The target is a LysR family transcriptional regulator from a Planctomycetota bacterium.

Target sequence: MSRPIKLPVKPRLKVWFELDGEYAFGFGLCEILRVIRETGSIKAAAAQIRKSYRHVWGRLKEAETILGRPLVQSRVGGRQDHRSELTAEAEQMLDGFLSLRTTMQSVLEAEFQKCFGEHQSVTE

Starting minibinder sequence: SNLELPVAVILDNEVKGIANIVVIYIRDGKIIDILELTYDKKTGELTSDSTKYDLEKLKKRLFFDD

Backbone model:
Amino acid sequence: MSRPIKLPVKPRLKVWFELDGEYAFGFGLCEILRVIRETGSIKAAAAQIRKSYRHVWGRLKEAETILGRPLVQSRVGGRQDHRSELTAEAEQMLDGFLSLRTTMQSVLEAEFQKCFGEHQSVTE
Amino acid sequence: SNLELPVAVILDNEVKGIANIVVIYIRDGKIIDILELTYDKKTGELTSDSTKYDLEKLKKRLFFDD
């Protein structure tokens, strides 16, 4: 049996959504949303990801404009330091995108290694 | 539906300083286009066999908008 081909490259996967040709939703926005969900605050989330409040707010408003729906809303009865929550739509998009991306990335990495991996080709 | 899901597979070659890229455009669960690209990491240039796409916008999406 001939020796398997070794490919000296590493595959990466990039996935995003476009609406009417415009960048709408990707991993960077998902990270912003996840940290807002964790902290309850856009300001705290911006600090945690080491971006200005204006930058994070701008990214959120741009995405909301393109998507035509809100992603973050005020919590009813929320405290000043915990007053933001994701909309139901943002929760669905966040969880769905992360699941989709993670599954596709894992399959790509596993199959590439299985078919073309260094460890497989060394033993033959 | 005007919602599309581009999926890019990027093959980085650190020795040559290039990336070979395939972008698969998906709409309504179907592949509607397949695009092949080459990215030169030294010059920052993205090239394509197609004239259909705005390569500066695509470069941002591939490398900067995540």
């Amino acid at each position: 049996m001939s020796r398997p081909i070794k490919l000296p490259v590493k595959p990466r996967l990039k996935v995003w959504f476009e609406l009417d040709g415009e960048y709408a939703f990707g991993f960077g926005l998902c990270e912003i949303l996840r940290v807002i969900r964790e902290t309850g605050s856009i300001k705290a989330a911006a600090a945690q990801i080491r971006k200005s409040y204006r930058h994070v707010w701008g990214r959120l408003k741009e995405a909301e404009t393109i998507l035509g729906r809100p992603l973050v809303q005020s919590r009813v009865g929320g405290r000043q330091d915990h007053r933001s929550e994701l909309t139901a739509e943002a929760e669905q998009m966040l969880d769905g995108f992360l699941s989709l991306r993670t599954t596709m990335q894992s399959v790509l990495e596993a199959e590439f290694q299985k078919c073309f991996g260094e460890h497989q080709s060394v033993t033959e | 539906s005007n919602l599309e899901l581009p999926v890019a597979v990027i093959l980085d070659n650190e020795v040559k300083g290039i990336a070979n890229i395939v972008v698969i455009y998906i709409r309504d669960g179907k592949i509607i286009d397949i695009l092949e690209l080459t990215y030169d990491k030294k010059t920052g240039e993205l090239t394509s066999d197609s004239t259909k796409y705005d390569l500066e916008k695509l470069k941002k999406r591939l490398f900067f908008d995540d």

All structures and binding outcomes here are predictions from modeled target–binder complexes, not measurements.

## Design 1: V7G/L58M

Val7, in the binder's first strand, rests against target Val15 and Met104, while Leu58, in its helix, contacts target Trp16. If V7G/L58M is applied, predicted binding drops sharply. Met58 still reaches Trp16, but Gly7 only grazes the target. Glycine removes a hydrophobic side chain and favors strands poorly, which may explain the loss, though Met58 could contribute. The starting binder remains the parent sequence.

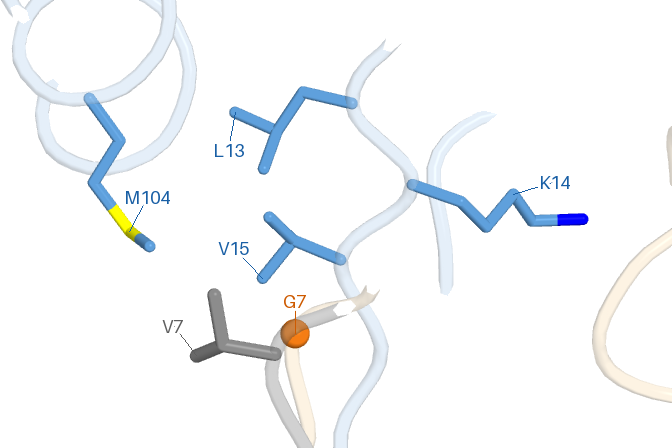
V7G near target Leu13, Lys14, Val15 and Met104, with the old side chain gray, the new one orange and target residues blue. Only one of the repeated predictions is pictured each time, with dashes for its possible hydrogen bonds; some don't hold up in repeat predictions, and the text doesn't count them.

## Design 2: V9A/L11A

Farther along the strand, binder Val9 lightly brushes target Arg12, Leu13 and Leu108, and binder Leu11 lies against target Val9 and Pro11. V9A/L11A renders the binder less potent in the prediction. Ala9 hardly reaches Arg12, and Ala11 makes no lasting contact. The shorter side chains probably leave nonpolar surface uncovered, and neither is kept.

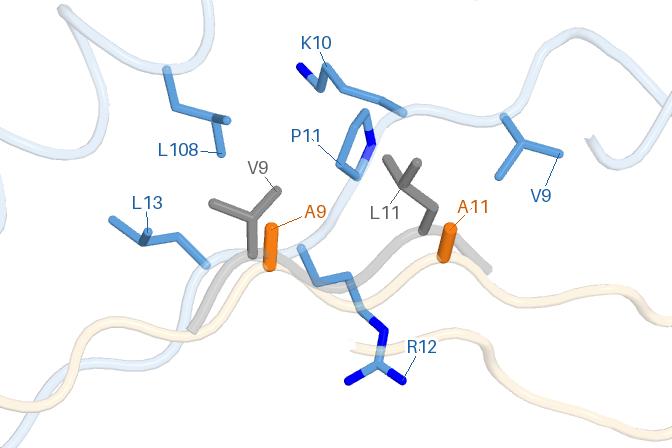
V9A/L11A with target Val9, Lys10, Pro11, Arg12, Leu13 and Leu108.

## Design 3: L5F/V7A

Binder Leu5 sits among target Val15, Phe17 and Leu100, beside binder Val7 on target Val15 and Met104. The modeled result for this variant is about the same binding. Phe5 keeps leucine's partners and adds target Phe97, while Ala7 retains Met104. The larger ring may offset the smaller neighbor, or both may simply be tolerated. The parent sequence stands.

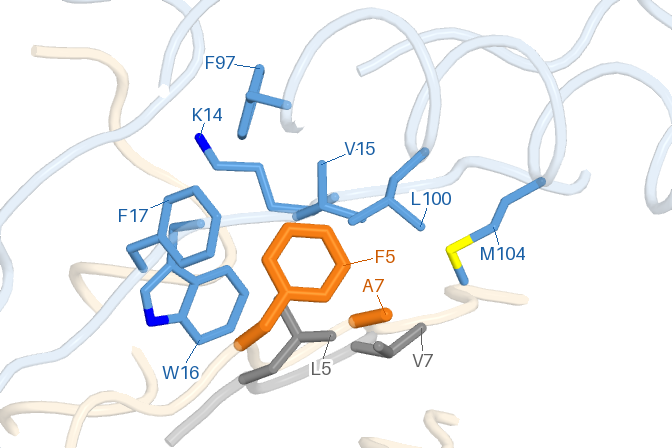
L5F/V7A with target Val15, Phe17, Phe97, Leu100 and Met104.

## Design 4: L5P/D66G

Binder Leu5 occupies that same hydrophobic patch, and the terminal Asp66 forms a salt bridge with target Lys14. L5P/D66G is expected to leave the binder holding on far less tightly. No reliable bound arrangement emerges, so there are no new contacts to read. Proline lacks a backbone NH and distorts strands, making it the likelier cause. Both substitutions are discarded.

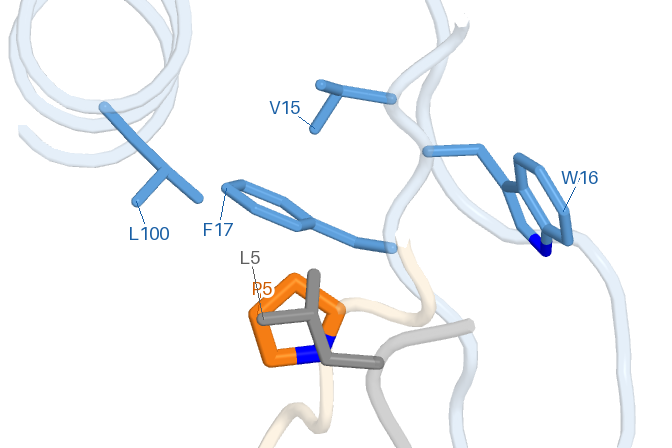
L5P with target Val15, Trp16, Phe17 and Leu100.

## Design 5: E4A/D65S

Binder Glu4 makes a backbone hydrogen bond with target Glu18, placing like charges close together. Binder Asp65 skims target Tyr23 and Arg59. With E4A/D65S applied, computed binding stays about flat. Ala4 preserves the backbone bond, and Ser65 settles against Tyr23. Removing these acids appears insufficient to help, and the parent sequence is unchanged.

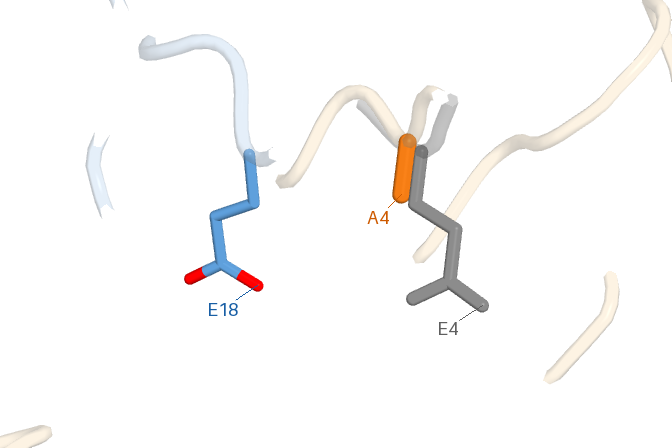
E4A beside target Glu18.

## Design 6: E4I/R61Y

Binder Glu4 again faces target Glu18. In the helix, binder Arg61 forms a salt bridge with that glutamate, lies on target Trp16 and Tyr23, and hydrogen-bonds to target Lys14 and Gly21. E4I/R61Y makes the binder more potent in the model.

Ile4 keeps the backbone bond without the charge clash. Tyr61 gives up the salt bridge but fits against target Trp16, Glu18, Glu22 and Tyr23, bonding to the backbones of Gly21 and Tyr23. Binder Phe64 also gains contact with target Lys14 and Tyr23. Isoleucine's strand preference and the ring's packing could each help, but their effects are not separated. This becomes the parent sequence.

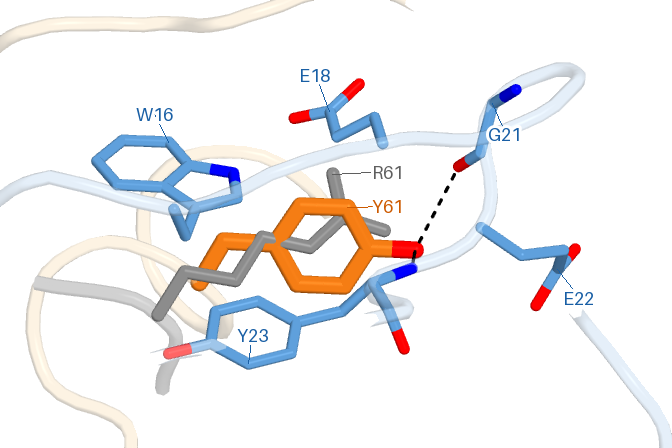
R61Y with target Trp16, Glu18, Gly21, Glu22 and Tyr23.

## Design 7: L11F/F64Y

Binder Leu11 touches target Pro11. Binder Phe64 leans on target Tyr23 and Arg59, with its backbone bonded to target Lys14. For this variant, the prediction is essentially unchanged binding. Phe11 still covers Pro11, and Tyr64 adds a hydrogen bond to Arg59. An exposed bond like this competes with water and may gain little. Neither substitution is adopted.

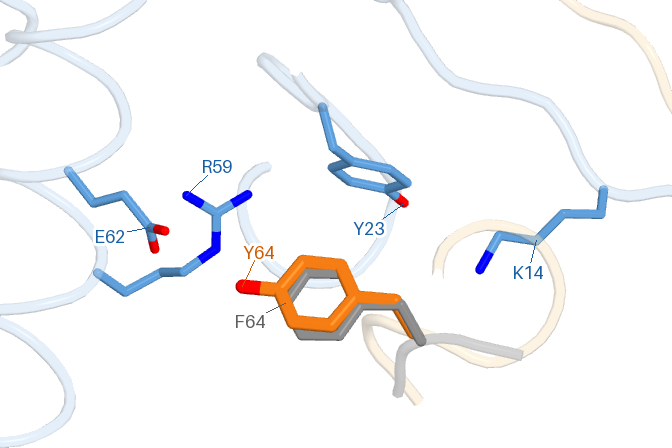
F64Y with target Lys14, Tyr23, Arg59 and Glu62.

## Design 8: P6V/Y61K

Binder Pro6 bonds to the backbone of target Trp16 and contacts Trp16 and Glu18, both also touched by binder Tyr61. P6V/Y61K probably leaves predicted binding just as tight. Val6 reproduces proline's contacts. Lys61 lies along target Trp16 and Tyr23 and restores a salt bridge to Glu18. A long basic side chain thus seems workable here, at least alongside Val6. The parent sequence keeps Pro6 and Tyr61.

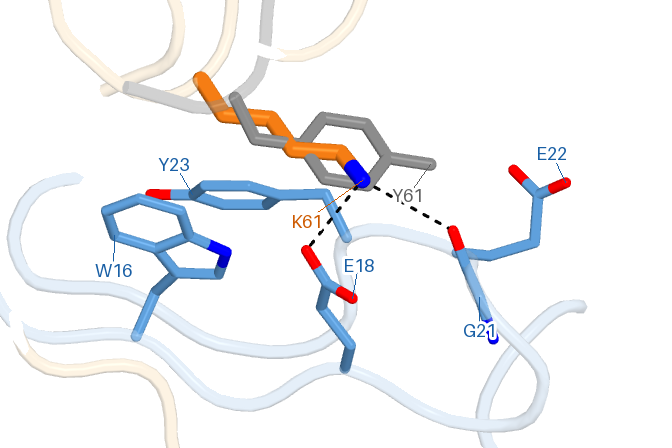
Y61K with target Trp16, Glu18, Gly21, Glu22 and Tyr23.

## Design 9: S1N/L62K

Binder Ser1 hardly meets target Leu19 and Asp20, whereas binder Leu62 sits against target Trp16. If S1N/L62K is introduced, modeled binding falls steeply. Asn1 reaches Leu19, but the binder shifts: its residues 58 and 62 both leave Trp16, and Lys62 ends up near the like charge of target Lys51. Losing nonpolar cover on the tryptophan plausibly dislodges the helix. The pair is dropped.

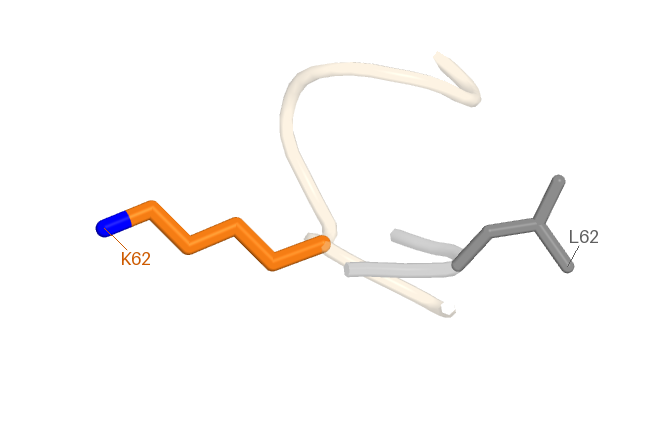
L62K, with the old binder laid onto the new pose and no target residue close enough to draw.

## Design 10: L3M/K57R

Binder Leu3 contacts target Phe17 and Leu19, and binder Lys57 hydrogen-bonds to the backbone of target Gly21. L3M/K57R renders the binder neither more nor less potent by prediction. Met3 and Arg57 retain those partners, presumably because each preserves the original chemistry. The parent sequence stays.

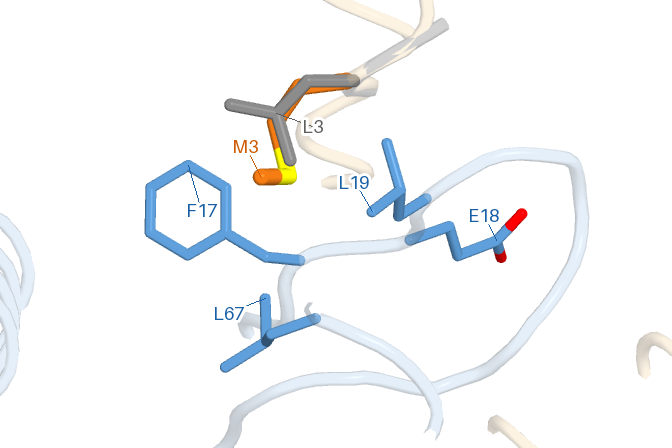
L3M with target Phe17, Glu18, Leu19 and Leu67.

## Design 11: S1R/A8W

Binder Ser1 lies loosely by target Leu19 and Asp20. Binder Ala8 pairs with the backbone of target Lys14 and touches target Trp16. This variant is predicted to bind worse. Arg1 contacts Leu19, and Trp8 lies against Lys14 and Trp16. However, binder Pro6 loses its backbone bond to Trp16, Leu58 leaves that ring, and Val7 leaves target Val15. The bulky indole probably crowds its neighbors, and neither substitution is retained.

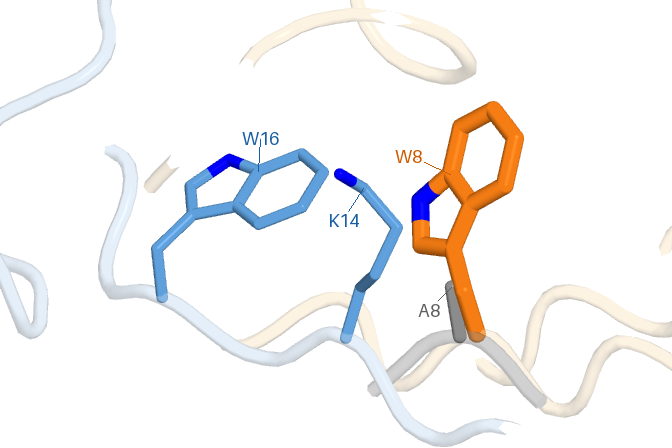
A8W with target Lys14 and Trp16.

## Design 12: L62S/F64Y

Binder Leu62 covers target Trp16, while binder Phe64 engages target Lys14, Tyr23 and Arg59. L62S/F64Y likely leaves the binder much more weakly bound, according to the model. Ser62 only brushes Lys14, Tyr64 moves to target Arg12, and binder Lys57 and Tyr61 lose their bonds to target Gly21. Since F64Y was tolerated in design 7, suspicion falls on replacing leucine with a small polar residue. The parent sequence is unchanged.

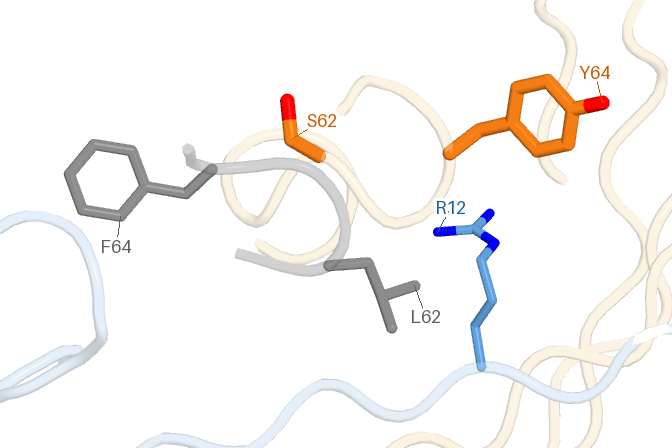
L62S/F64Y near target Arg12, with the old binder laid onto the new pose.

## Design 13: L58M/L62E

Binder Leu58 and Leu62, a helical turn apart, both press on target Trp16. If L58M/L62E is applied, expected binding goes down greatly. Met58 has no stable contact, Glu62 merely skims target Lys14 and Gly28, and binder Phe64 releases target Lys14 and Tyr23. Basic, neutral polar and acidic replacements at 62 have all accompanied large losses, suggesting a need for hydrophobic packing. Met58, also present in design 1, may share the blame. Both leucines stay.

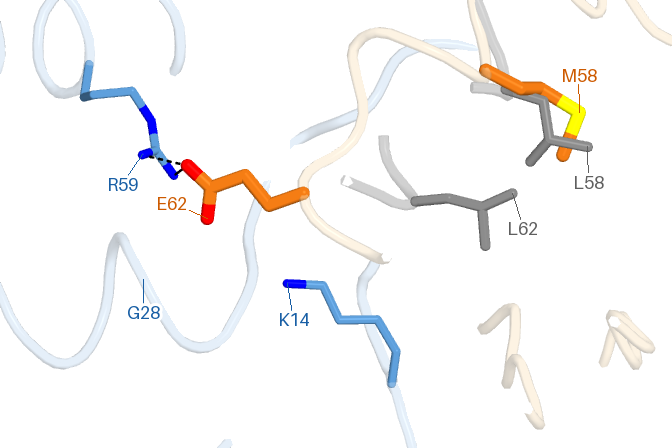
L58M/L62E with target Lys14, Gly28 and Arg59, the old binder laid onto the new pose.

## Design 14: D12T/D66E

Binder Asp12 forms a salt bridge with target Arg12. In the parent sequence, Asp66 contacts and hydrogen-bonds to target Tyr23 and Gly28. D12T/D66E leaves computed potency about level. Thr12 trades the salt bridge for a backbone bond with target Lys10, and Glu66 scarcely reaches Gly28. These peripheral polar contacts seem to matter little, and neither substitution carries forward.

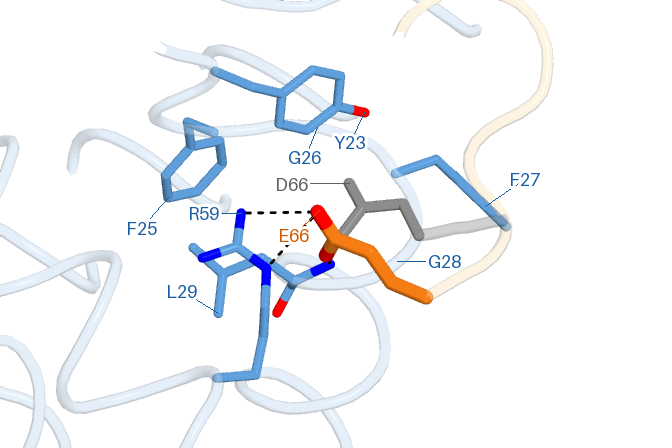
D66E with target Tyr23, Gly26, Phe27, Gly28 and Arg59.

## Design 15: V9I/F64Y

Binder Val9 now rests on target Leu108, and binder Phe64 on target Tyr23 and Arg59. Here the modeled variant binds about as well as the parent sequence. Ile9 keeps Leu108, and Tyr64 again hydrogen-bonds to Arg59. Both look like interchangeable alternatives, and neither is taken up.

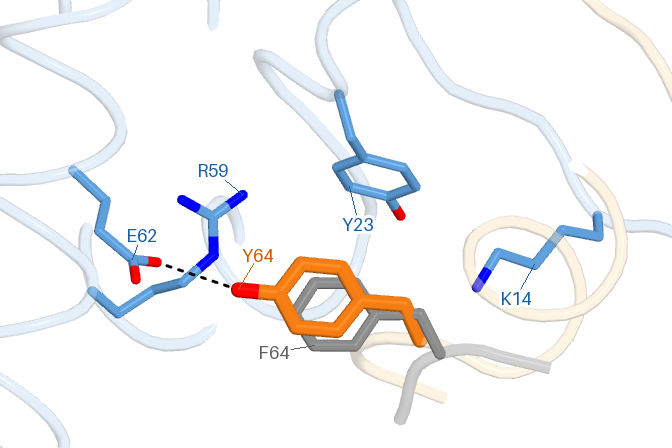
F64Y with target Lys14, Tyr23, Arg59 and Glu62.

## Design 16: P6V/D65K

Binder Pro6 lies against target Trp16 and Glu18, and binder Asp65 makes only glancing contact with target Arg59. P6V/D65K probably leaves the binder holding the target more tightly, as modeled.

Val6 keeps proline's contacts. Lys65 forms a salt bridge with target Glu62, rests on target Tyr23, and bonds through its backbone to target Lys14. The charge reversal is an appealing explanation, since P6V brought no net gain in design 8. It was paired with Y61K there, however, so valine's strand preference may also contribute. Both substitutions are kept.

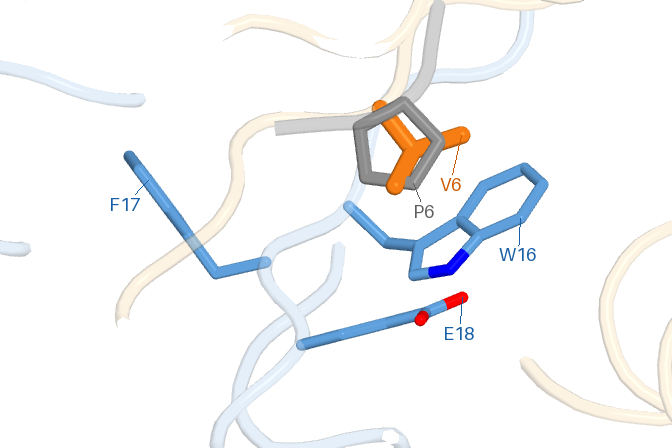
P6V with target Trp16, Phe17 and Glu18.

## Final sequence

The best design carries E4I/P6V/R61Y/D65K. It has a confidently modeled interface and is predicted to bind better than the starting binder.

Final sequence: SNLILVVAVILDNEVKGIANIVVIYIRDGKIIDILELTYDKKTGELTSDSTKYDLEKLKKYLFFKD

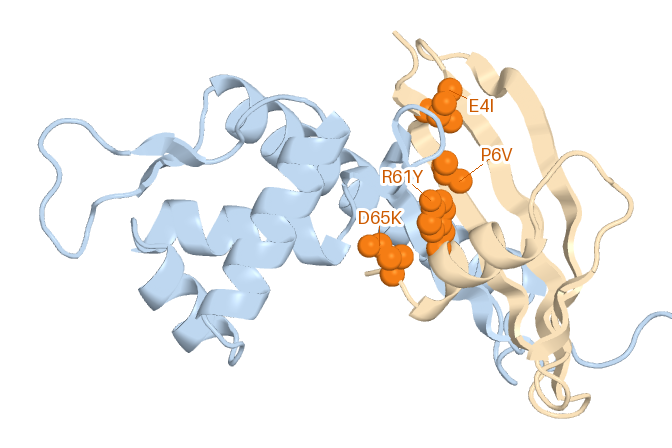
The final complex, with the target pale blue, the binder pale orange and side chains that differ from the start as orange spheres.

## What the target wants

The predictions favor a binder strand that pairs with the target's strand, through binder positions 4, 6, 8, 10 and 12 opposite target Glu18, Trp16, Lys14, Arg12 and Lys10. The intervening positions suit hydrophobic side chains: 3 against target Phe17 and Leu19, 5 against Phe17 and Leu100, 7 against Val15 and Met104, 9 against Leu108, and 11 against Pro11. Modest nonpolar exchanges are tolerated here.

Target Trp16 appears central. It favors a small residue at binder position 8 and leucines at 58 and 62, with tyrosine or a long basic side chain at 61 bridging toward target Glu18 and Tyr23. The best model also has uncharged, strand-favoring residues at 4 and 6 and a lysine at 65 facing target Glu62.

The predictions disfavor proline at binder position 5, glycine at 7, tryptophan at 8, alanines at both 9 and 11, and especially polar or charged residues at 62. Methionine at 58 is also suspect. Every substitution was tested with a partner, so these single-position preferences remain inferences.